# A nanobody against a Peribacillus DUF4183 protein

The starting design was a 117-residue nanobody that met its target, a DUF4183 domain-containing protein from Peribacillus, with all three CDR loops and a little framework. All structures and binding effects here are model predictions, not experimental findings. Residues are numbered sequentially along each chain, without an antibody numbering scheme.

Target sequence: MPKRVVAYEFYAVANGCQRVFVEEDGITDIEKQVIPDPAKVSYMNLFINGVLQPHDNYTVEAGKLTLNTVDAPITGTPIILQTIII

Starting nanobody: QVQLQESGGGLVQPGGSLRLSCAASGSISGAIYLGWYRQAPGKQRELVAAIIGRTKLMYADSVKGRFTISRDNAKNTVYLQMNSLKPEDTAVYYCTALFRGDVGLYWGQGTQVTVSS

Structure prediction before any mutation:
């Protein structure tokens, strides 16, 4: 039988200098915004402006996303942390 | 897939006004992000204005007080009211949207705005 996949996303919008995002930085007026413990999920993908990021470019802890990119994303850039549970 | 189509661009004198429209082929009521970007020749695309979530508004400093972004969910349309236009506002203006479950932005094809004497 094919495995059931659950996916959900944390959405934020860059301000041009911010590199550390907590759950309250997400777009909370549309749905609950969760940054899970990586140990409790199958894997995660980070998209900055629709571009999938290598894992060296970010760190995730429960409730916290940290960007390690050379430059902070420019103002208005969507930041999407996708969580996948298989 | 949602398609976005901009309209309302054109040639206008400095100090004039234009209203840009962005018609979506589907519902925008649940959109995460609705925005306008612009790109002048030889420059990088830059944010002009955005509606983030339901109510939060973001504007580039260069347009604050002159431009207003709004939405009409019943018509699935996003607007940019552009007042007190300057030659520096000359650019192609792009509508953009992000929806739940998506990881990338949808983009319109752009509409030219030219502010010139």
């Amino acid at each position: 039988m094919p495995k059931r996949v659950v996916a959900y996303e944390f959405y934020a919008v860059a301000n041009g200098c911010q590199r550390v995002f907590v759950e309250e930085d997400g777009i909370t007026d549309i749905e609950k915004q969760v940054i899970p413990d990586p140990a409790k999920v199958s894997y995660m993908n980070l998209f900055i402006n629709g571009v999938l990021q290598p894992h060296d470019n970010y760190t995730v802890e429960a409730g916290k996303l940290t960007l390690n990119t050379v430059d902070a994303p420019i103002t208005g850039t969507p930041i999407i942390l996708q969580t996948i549970i298989i | 897939q949602v398609q976005l189509q901009e309209s309302g661009g054109g040639l206008v004198q400095p100090g004039g006004s234009l209203r840009l429209s962005c018609a979506a082929s589907g519902s925008i009521s649940g959109a995460i992000y609705l925005g306008w970007y612009r790109q002048a020749p030889g420059k990088q695309r830059e944010l002009v204005a955005a509606i983030i979530g339901r109510t939060k508004l973001m504007y580039a400093d260069s347009v604050k007080g002159r431009f207003t972004i709004s939405r009409d969910n019943a018509k699935n349309t996003v607007y940019l009211q552009m007042n007190s236009l300057k030659p520096e506002d000359t650019a192609v203006y792009y509508c953009t949207a992000l929806f739940r479950g998506d990881v990338g932005l949808y983009w319109g094809q752009g509409t030219q705005v030219t502010v010139s004497s």

CDR1 and CDR2 covered the target's Tyr11, Val13 and the loop carrying Ile27, Asp29 and Ile30. CDR3 lay across target strand residues Tyr11, Phe47, Pro78 and Ile80, while the framework reached target Thr75 and Gly76. Every substitution below is in the nanobody, and each variant was built on the working design, the best one up to that point.

## Around the target's Tyr11

The predicted outcome for Ile32Leu/Gly53Thr/Leu98Trp, compared with the starting design, was a loss. Thr53 hydrogen-bonded to target Asp29 and Trp98 added target Pro78 to its contacts, but Leu32 lost target Ile27. The binder's Arg54 and Arg100 also lost hydrogen bonds to the target backbone, so the new side chains may have unsettled their neighbors.

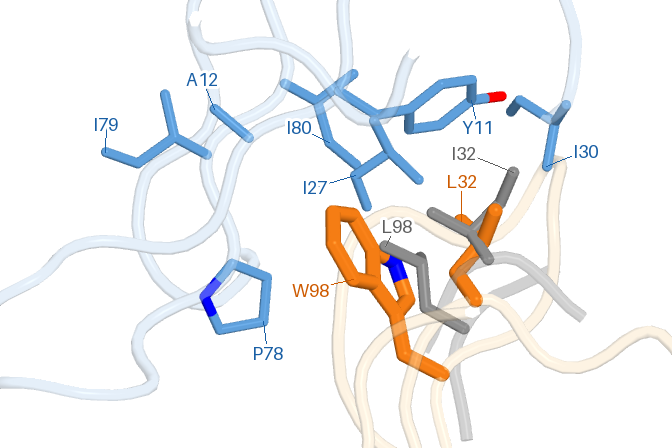
Leu98Trp and Ile32Leu near target Tyr11, Ile27, Ile30 and Pro78, with old side chains gray, new ones orange and target residues blue. Here and below, any dashes link polar atoms that lie close in one sampled model; the discussion ignores those that don't recur across predictions.

Arg100Leu/Leu105Gln was evaluated next, and the result was a tighter predicted binder. Arg100 had formed a salt bridge with target Glu31 and a hydrogen bond to the backbone of target Ile30. Leucine gave up both and nestled against target Tyr11, Ile30 and Glu31, while Gln105 kept the contact with target Pro78. Nonpolar packing may be worth more here than a charge pair, though either substitution could be responsible. This became the working design.

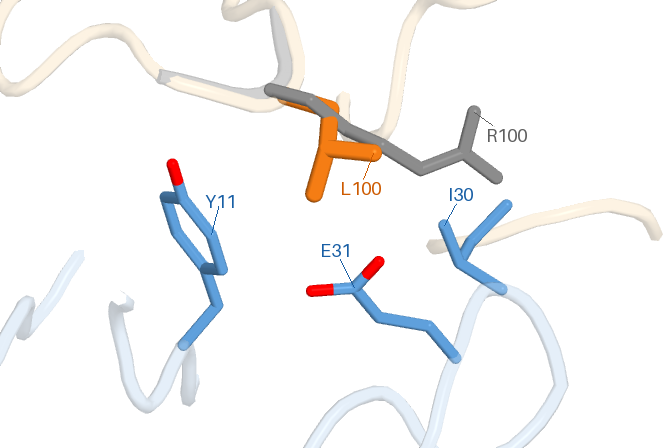
Arg100Leu beside target Tyr11, Ile30 and Glu31.

## The strands and their flanking loops

Benchmarked against that design, Tyr33Arg/Gly53Leu/Leu98Asn ranked far lower for predicted binding and could not be placed reliably on the target. Tyr33 had touched target Val13 and Pro78, and Leu98 had covered target Tyr11, Pro78 and Ile80. Polar replacements might suit those surfaces poorly, or leucine might crowd the space beside Gly53.

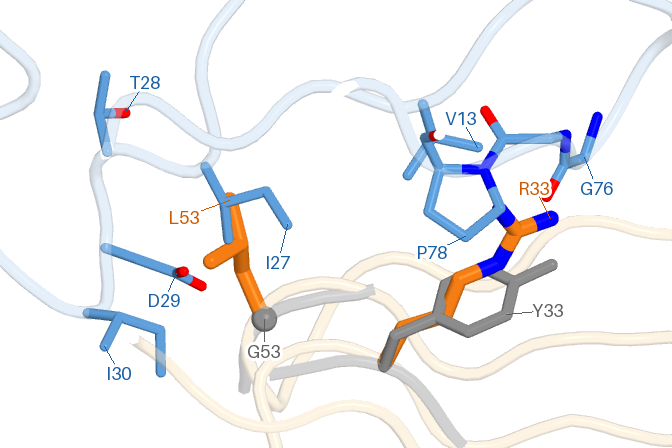
Gly53Leu and Tyr33Arg, overlaid on the earlier pose, near target Val13, Ile27, Asp29 and Gly76.

For Leu100Tyr/Asp102Leu/Val103Phe, the computed outcome was a large loss. Tyr100 no longer reached target Ile30, and Phe103 traded target Phe47 for Glu9. The backbone hydrogen bonds from binder positions 101 and 102 to target Tyr11 disappeared, suggesting that the bulkier CDR3 had shifted off the strand.

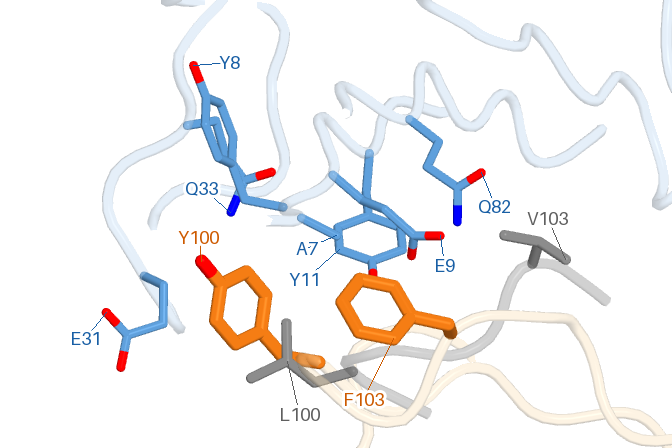
Leu100Tyr and Val103Phe near target Glu9, Tyr11 and Glu31.

With Tyr33Lys/Arg54Lys, the nanobody was predicted to bind more tightly than the working design. Lys33 kept the hydrogen bond to the backbone of target Gly76 but shed the ring's contacts with target Val13 and Pro78. Lys54 preserved arginine's interactions with target Asp29 and Ile30. With contacts only lost, the interface offered no clear explanation. Both lysines were carried forward.

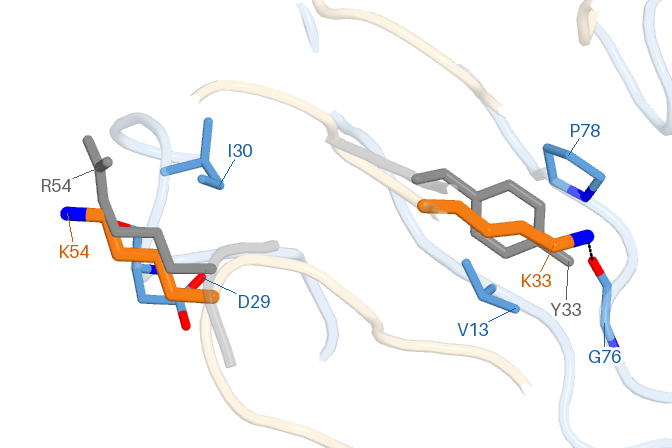
Arg54Lys and Tyr33Lys near target Asp29, Ile30, Val13 and Gly76.

## CDR3 between the target's Phe47 and Glu31

Against this new working design, Gly30Met/Val103His ranked much lower in predicted binding. Gly30 had only grazed target Ile30, and Val103 had rested on target Phe47. Both replacements were larger, but no dependable complex emerged to show how they were accommodated.

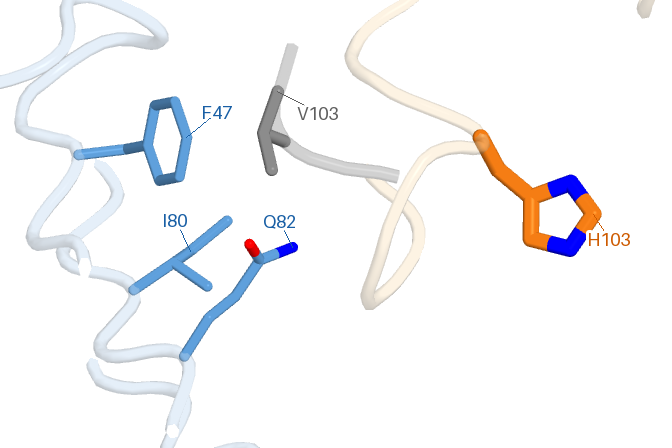
Val103His, overlaid on the earlier pose, near target Phe47, Ile80 and Gln82.

The modelled result for Asp102Glu/Val103His was also a steep loss, again with the binding position uncertain. Asp102 had made little contact with target Tyr11 and Ile80, and glutamate merely lengthened it. Histidine at 103 was common to these two variants, although neither tested it alone.

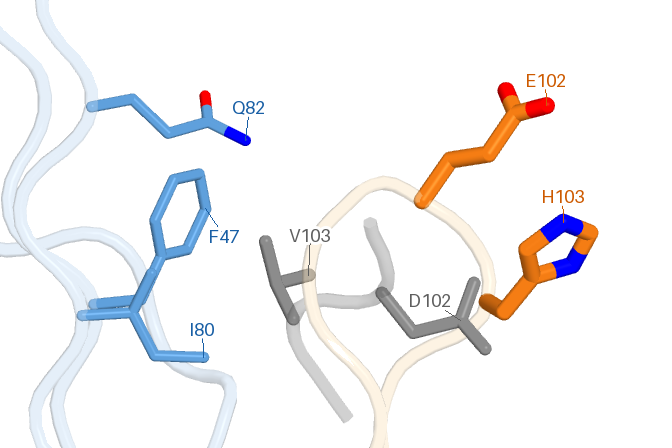
Val103His and Asp102Glu, overlaid on the earlier pose, near target Phe47 and Ile80.

Leu100Phe/Gln105Val gave a looser predicted binder than the working design. Phe100 touched target Tyr11 and Glu31 just as leucine had, whereas the shorter Val105 nearly lost target Pro78. That missing reach may have mattered, since small contact gains elsewhere in CDR3 did not compensate.

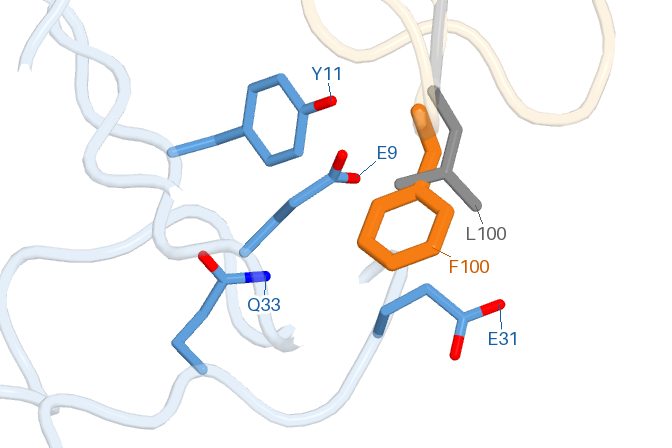
Leu100Phe near target Glu9, Tyr11 and Glu31.

## CDR1 and CDR2 at the target's Asp29 loop

Ser29Gly/Gly30Ala/Gly53Leu ranked far below the working design for predicted binding, with no trustworthy placement. Ser29 had made no lasting contact, and both glycines had only skimmed the target loop. Leucine at 53 had now appeared in two heavy losses, perhaps because there is little room beside target Ile27, Asp29 and Ile30.

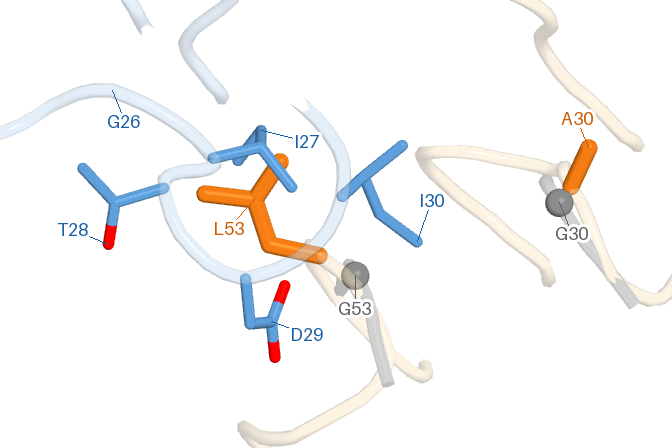
Gly53Leu and Gly30Ala, overlaid on the earlier pose, near target Ile27, Asp29 and Ile30.

The prediction for Ser29Ala/Lys33Pro/Thr55Asn was a large loss, and the complex was left poorly defined. Ser29 and Thr55 had contributed little direct contact, but Lys33 had hydrogen-bonded to target Gly76. Proline cannot donate that bond and restricts the backbone, making it a plausible culprit.

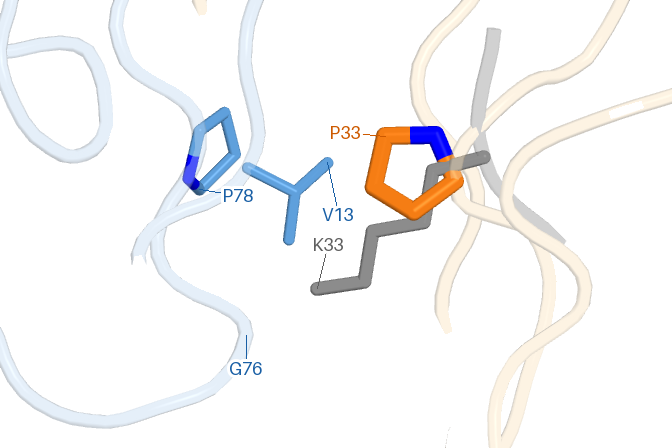
Lys33Pro near target Val13, Gly76 and Pro78.

## CDR3 at the target's Glu9 and Gly50

Gly30Met/Val103His/Gly104Glu produced a tighter predicted binder and became the working design. Where valine had touched only target Phe47, His103 lay against target Glu9, Phe47 and Ile80, hydrogen-bonded to Glu9, and paired backbone to backbone with target Gly50. Histidine suits such a mixed patch, offering both a flat ring and polar nitrogens. Met30 settled against target Ile30, and the binder's Thr55 gained a backbone hydrogen bond with target Asp29.

Gly30Met/Val103His alone had fared very badly in the same background, so Gly104Glu made the difference. Yet Glu104, like the glycine before it, hardly touched target Gly50. It may have acted indirectly, restricting a flexible loop to a shape that positioned His103.

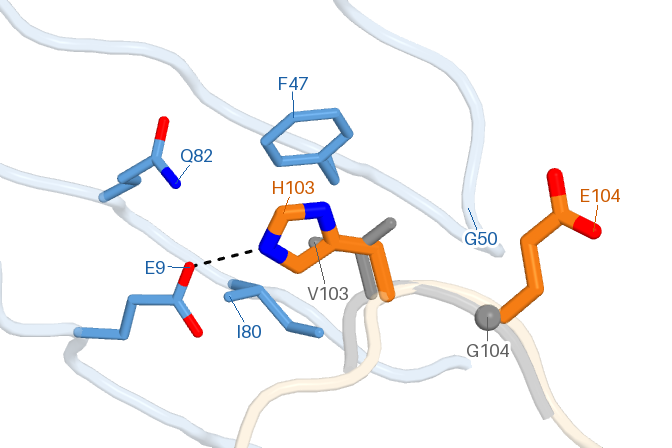
Val103His and Gly104Glu near target Glu9, Phe47, Gly50 and Ile80.

Set against that design, Leu98Pro/Asp102Glu ranked far lower for predicted binding and found no convincing position. Leu98 had leaned on target Pro78, while Asp102 had been peripheral. Proline could have distorted the base of CDR3, though Glu102 had also appeared in an earlier large loss.

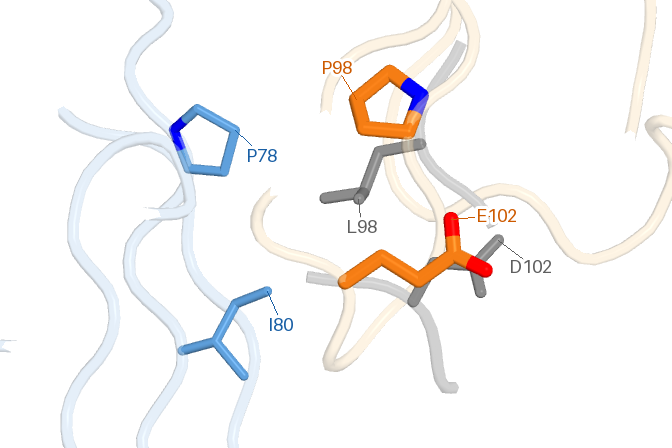
Asp102Glu and Leu98Pro, overlaid on the earlier pose, near target Pro78 and Ile80.

## The target's acidic residues

For Lys33Thr/Lys54Glu/His103Leu, the expected effect on binding was a large loss. Thr33 no longer bonded to target Gly76, and Glu54 placed a negative charge beside target Asp29. Leu103 retained only target Phe47, giving up histidine's hydrogen bonds. Any of these could have contributed.

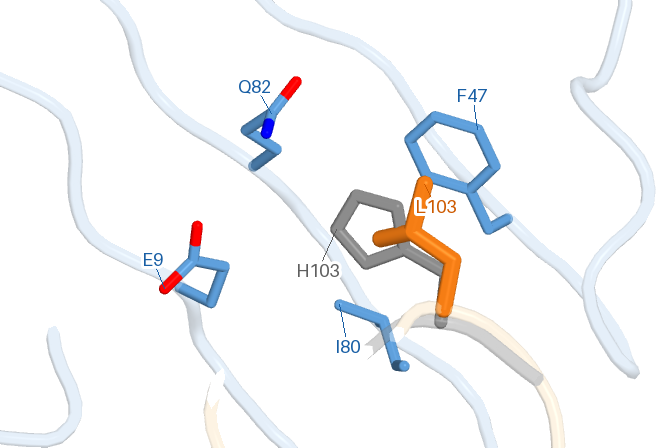
His103Leu near target Glu9, Phe47 and Ile80.

Gly53Pro/Glu104Gly yielded a much looser predicted binder, with no reliable docking arrangement. Neither position had made much contact. Restoring Gly104 recreated the unfavorable pairing with His103, and proline may also have strained the CDR2 turn.

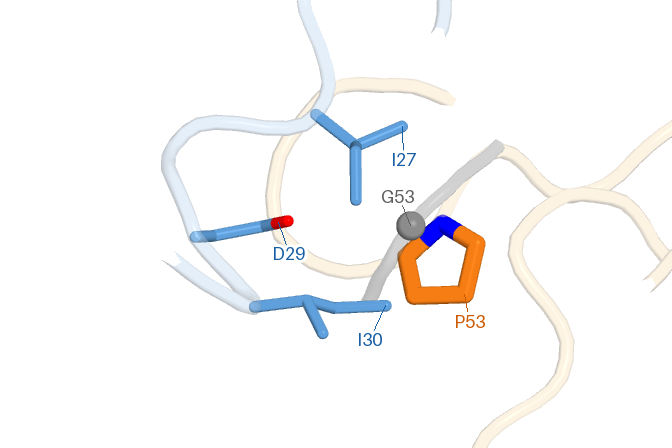
Gly53Pro, overlaid on the earlier pose, near target Ile27, Asp29 and Ile30.

In predicted binding, Met30Ile/Gly53Asp/His103Ile ranked far behind the working design. The binder's new Ile30 lost methionine's contact with target Ile30. Asp53 brought a like charge close to target Asp29, and neighboring Lys54 lost its hold on that loop, consistent with repulsion. Ile103 still touched target Phe47 and Ile80 but lacked the hydrogen bonds to target Glu9 and Gly50.

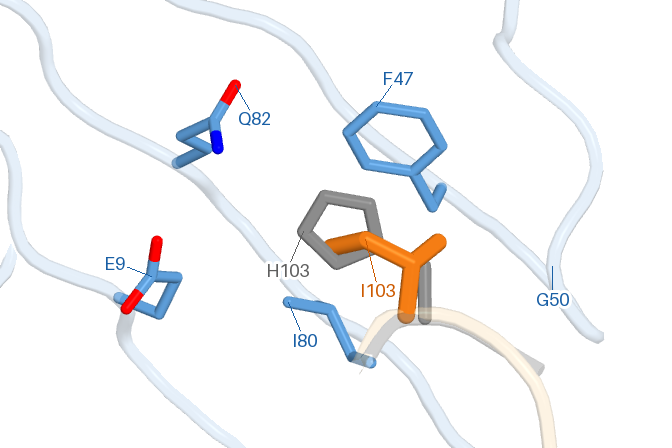
His103Ile near target Glu9, Phe47, Gly50 and Ile80.

## Around the target's Val13 and Pro78

The computed outcome for Ile52Thr/Leu98Asn was a heavy loss. Thr52 still met target Val13, but Asn98 almost lost target Pro78, and both replacements put polar groups at nonpolar surfaces. The binder's Gln105 also left Pro78 and His103 lost its backbone bond to target Gly50, suggesting that Leu98 helps brace CDR3.

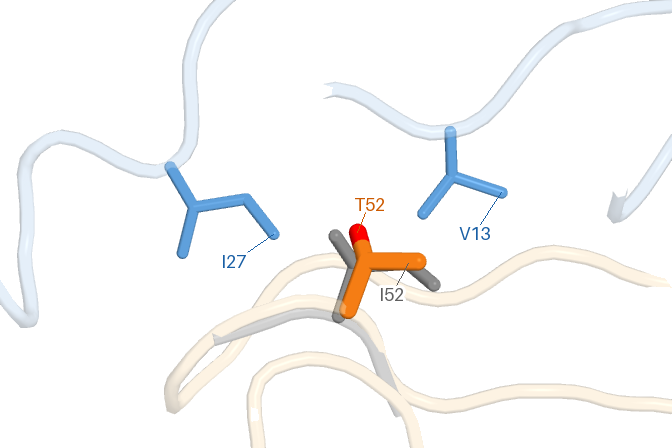
Ile52Thr near target Val13 and Ile27.

Ile32Val/Leu98Phe was predicted to bind far more loosely than the working design. The shorter Val32 kept target Ile27 but lost Tyr11. Phe98 added target Ile80 to the Pro78 contact, yet the bond between binder His103 and target Gly50 vanished again. Shape seemed to matter here as well as hydrophobicity.

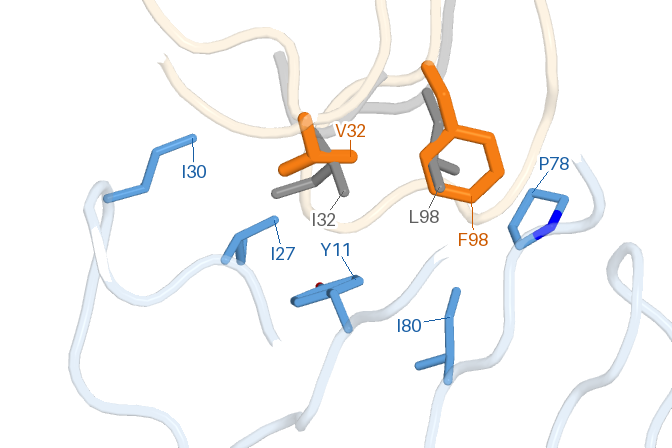
Ile32Val and Leu98Phe near target Tyr11, Ile27, Pro78 and Ile80.

Compared with the working design, Lys54Thr/Gln105Tyr ranked much lower for predicted binding, and its placement was unresolved. Threonine removed a long, positive side chain from beside target Asp29 and Ile30, while tyrosine put a bulky ring where glutamine had met target Pro78. Their effects could not be separated.

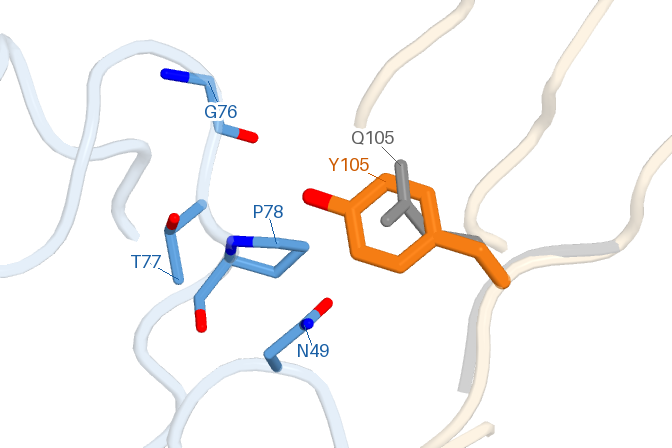
Gln105Tyr, overlaid on the earlier pose, near target Asn49, Gly76 and Pro78.

## What this target wants

The best design carried Gly30Met/Tyr33Lys/Arg54Lys/Arg100Leu/Val103His/Gly104Glu/Leu105Gln. It ranked far above the start for predicted binding, with a confidently modelled interface.

Final nanobody: QVQLQESGGGLVQPGGSLRLSCAASGSISMAIKLGWYRQAPGKQRELVAAIIGKTKLMYADSVKGRFTISRDNAKNTVYLQMNSLKPEDTAVYYCTALFLGDHEQYWGQGTQVTVSS

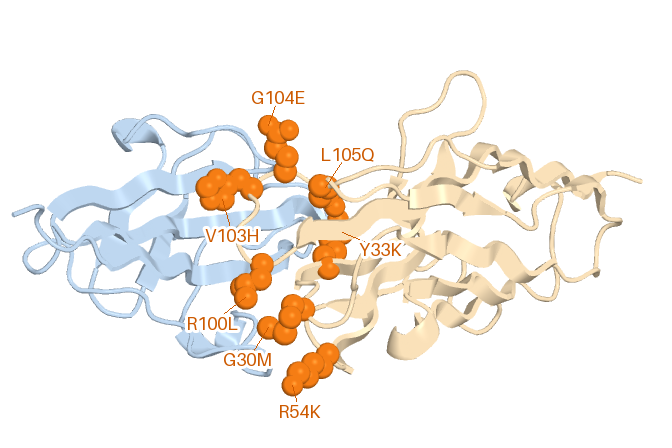
The final complex, with the target pale blue, the binder pale orange and side chains that differ from the start as orange spheres.

Because substitutions came in groups, most single-position preferences are inferences. The predictions favor aliphatic side chains over the target's nonpolar surface: binder Ile32 and Leu100 at Tyr11, Ile52 at Val13, Leu98 at Pro78 and Met30 at Ile30. Around these, they favor long polar side chains, with Lys33 reaching target Gly76, Lys54 beside target Asp29 and Gln105 against target Pro78.

In CDR3, the predictions favor His103 at target Glu9, Phe47 and Ile80, but only in company with Glu104, along with backbone hydrogen bonds from Gly101 to target Tyr11 and from His103 to target Gly50. They also favor keeping the binder's Gly53 and Asp102. They argue against acidic residues near target Asp29, aromatic rings at binder positions 98 and 100, polar replacements for Ile52 and Leu98, and proline at 33, 53 or 98.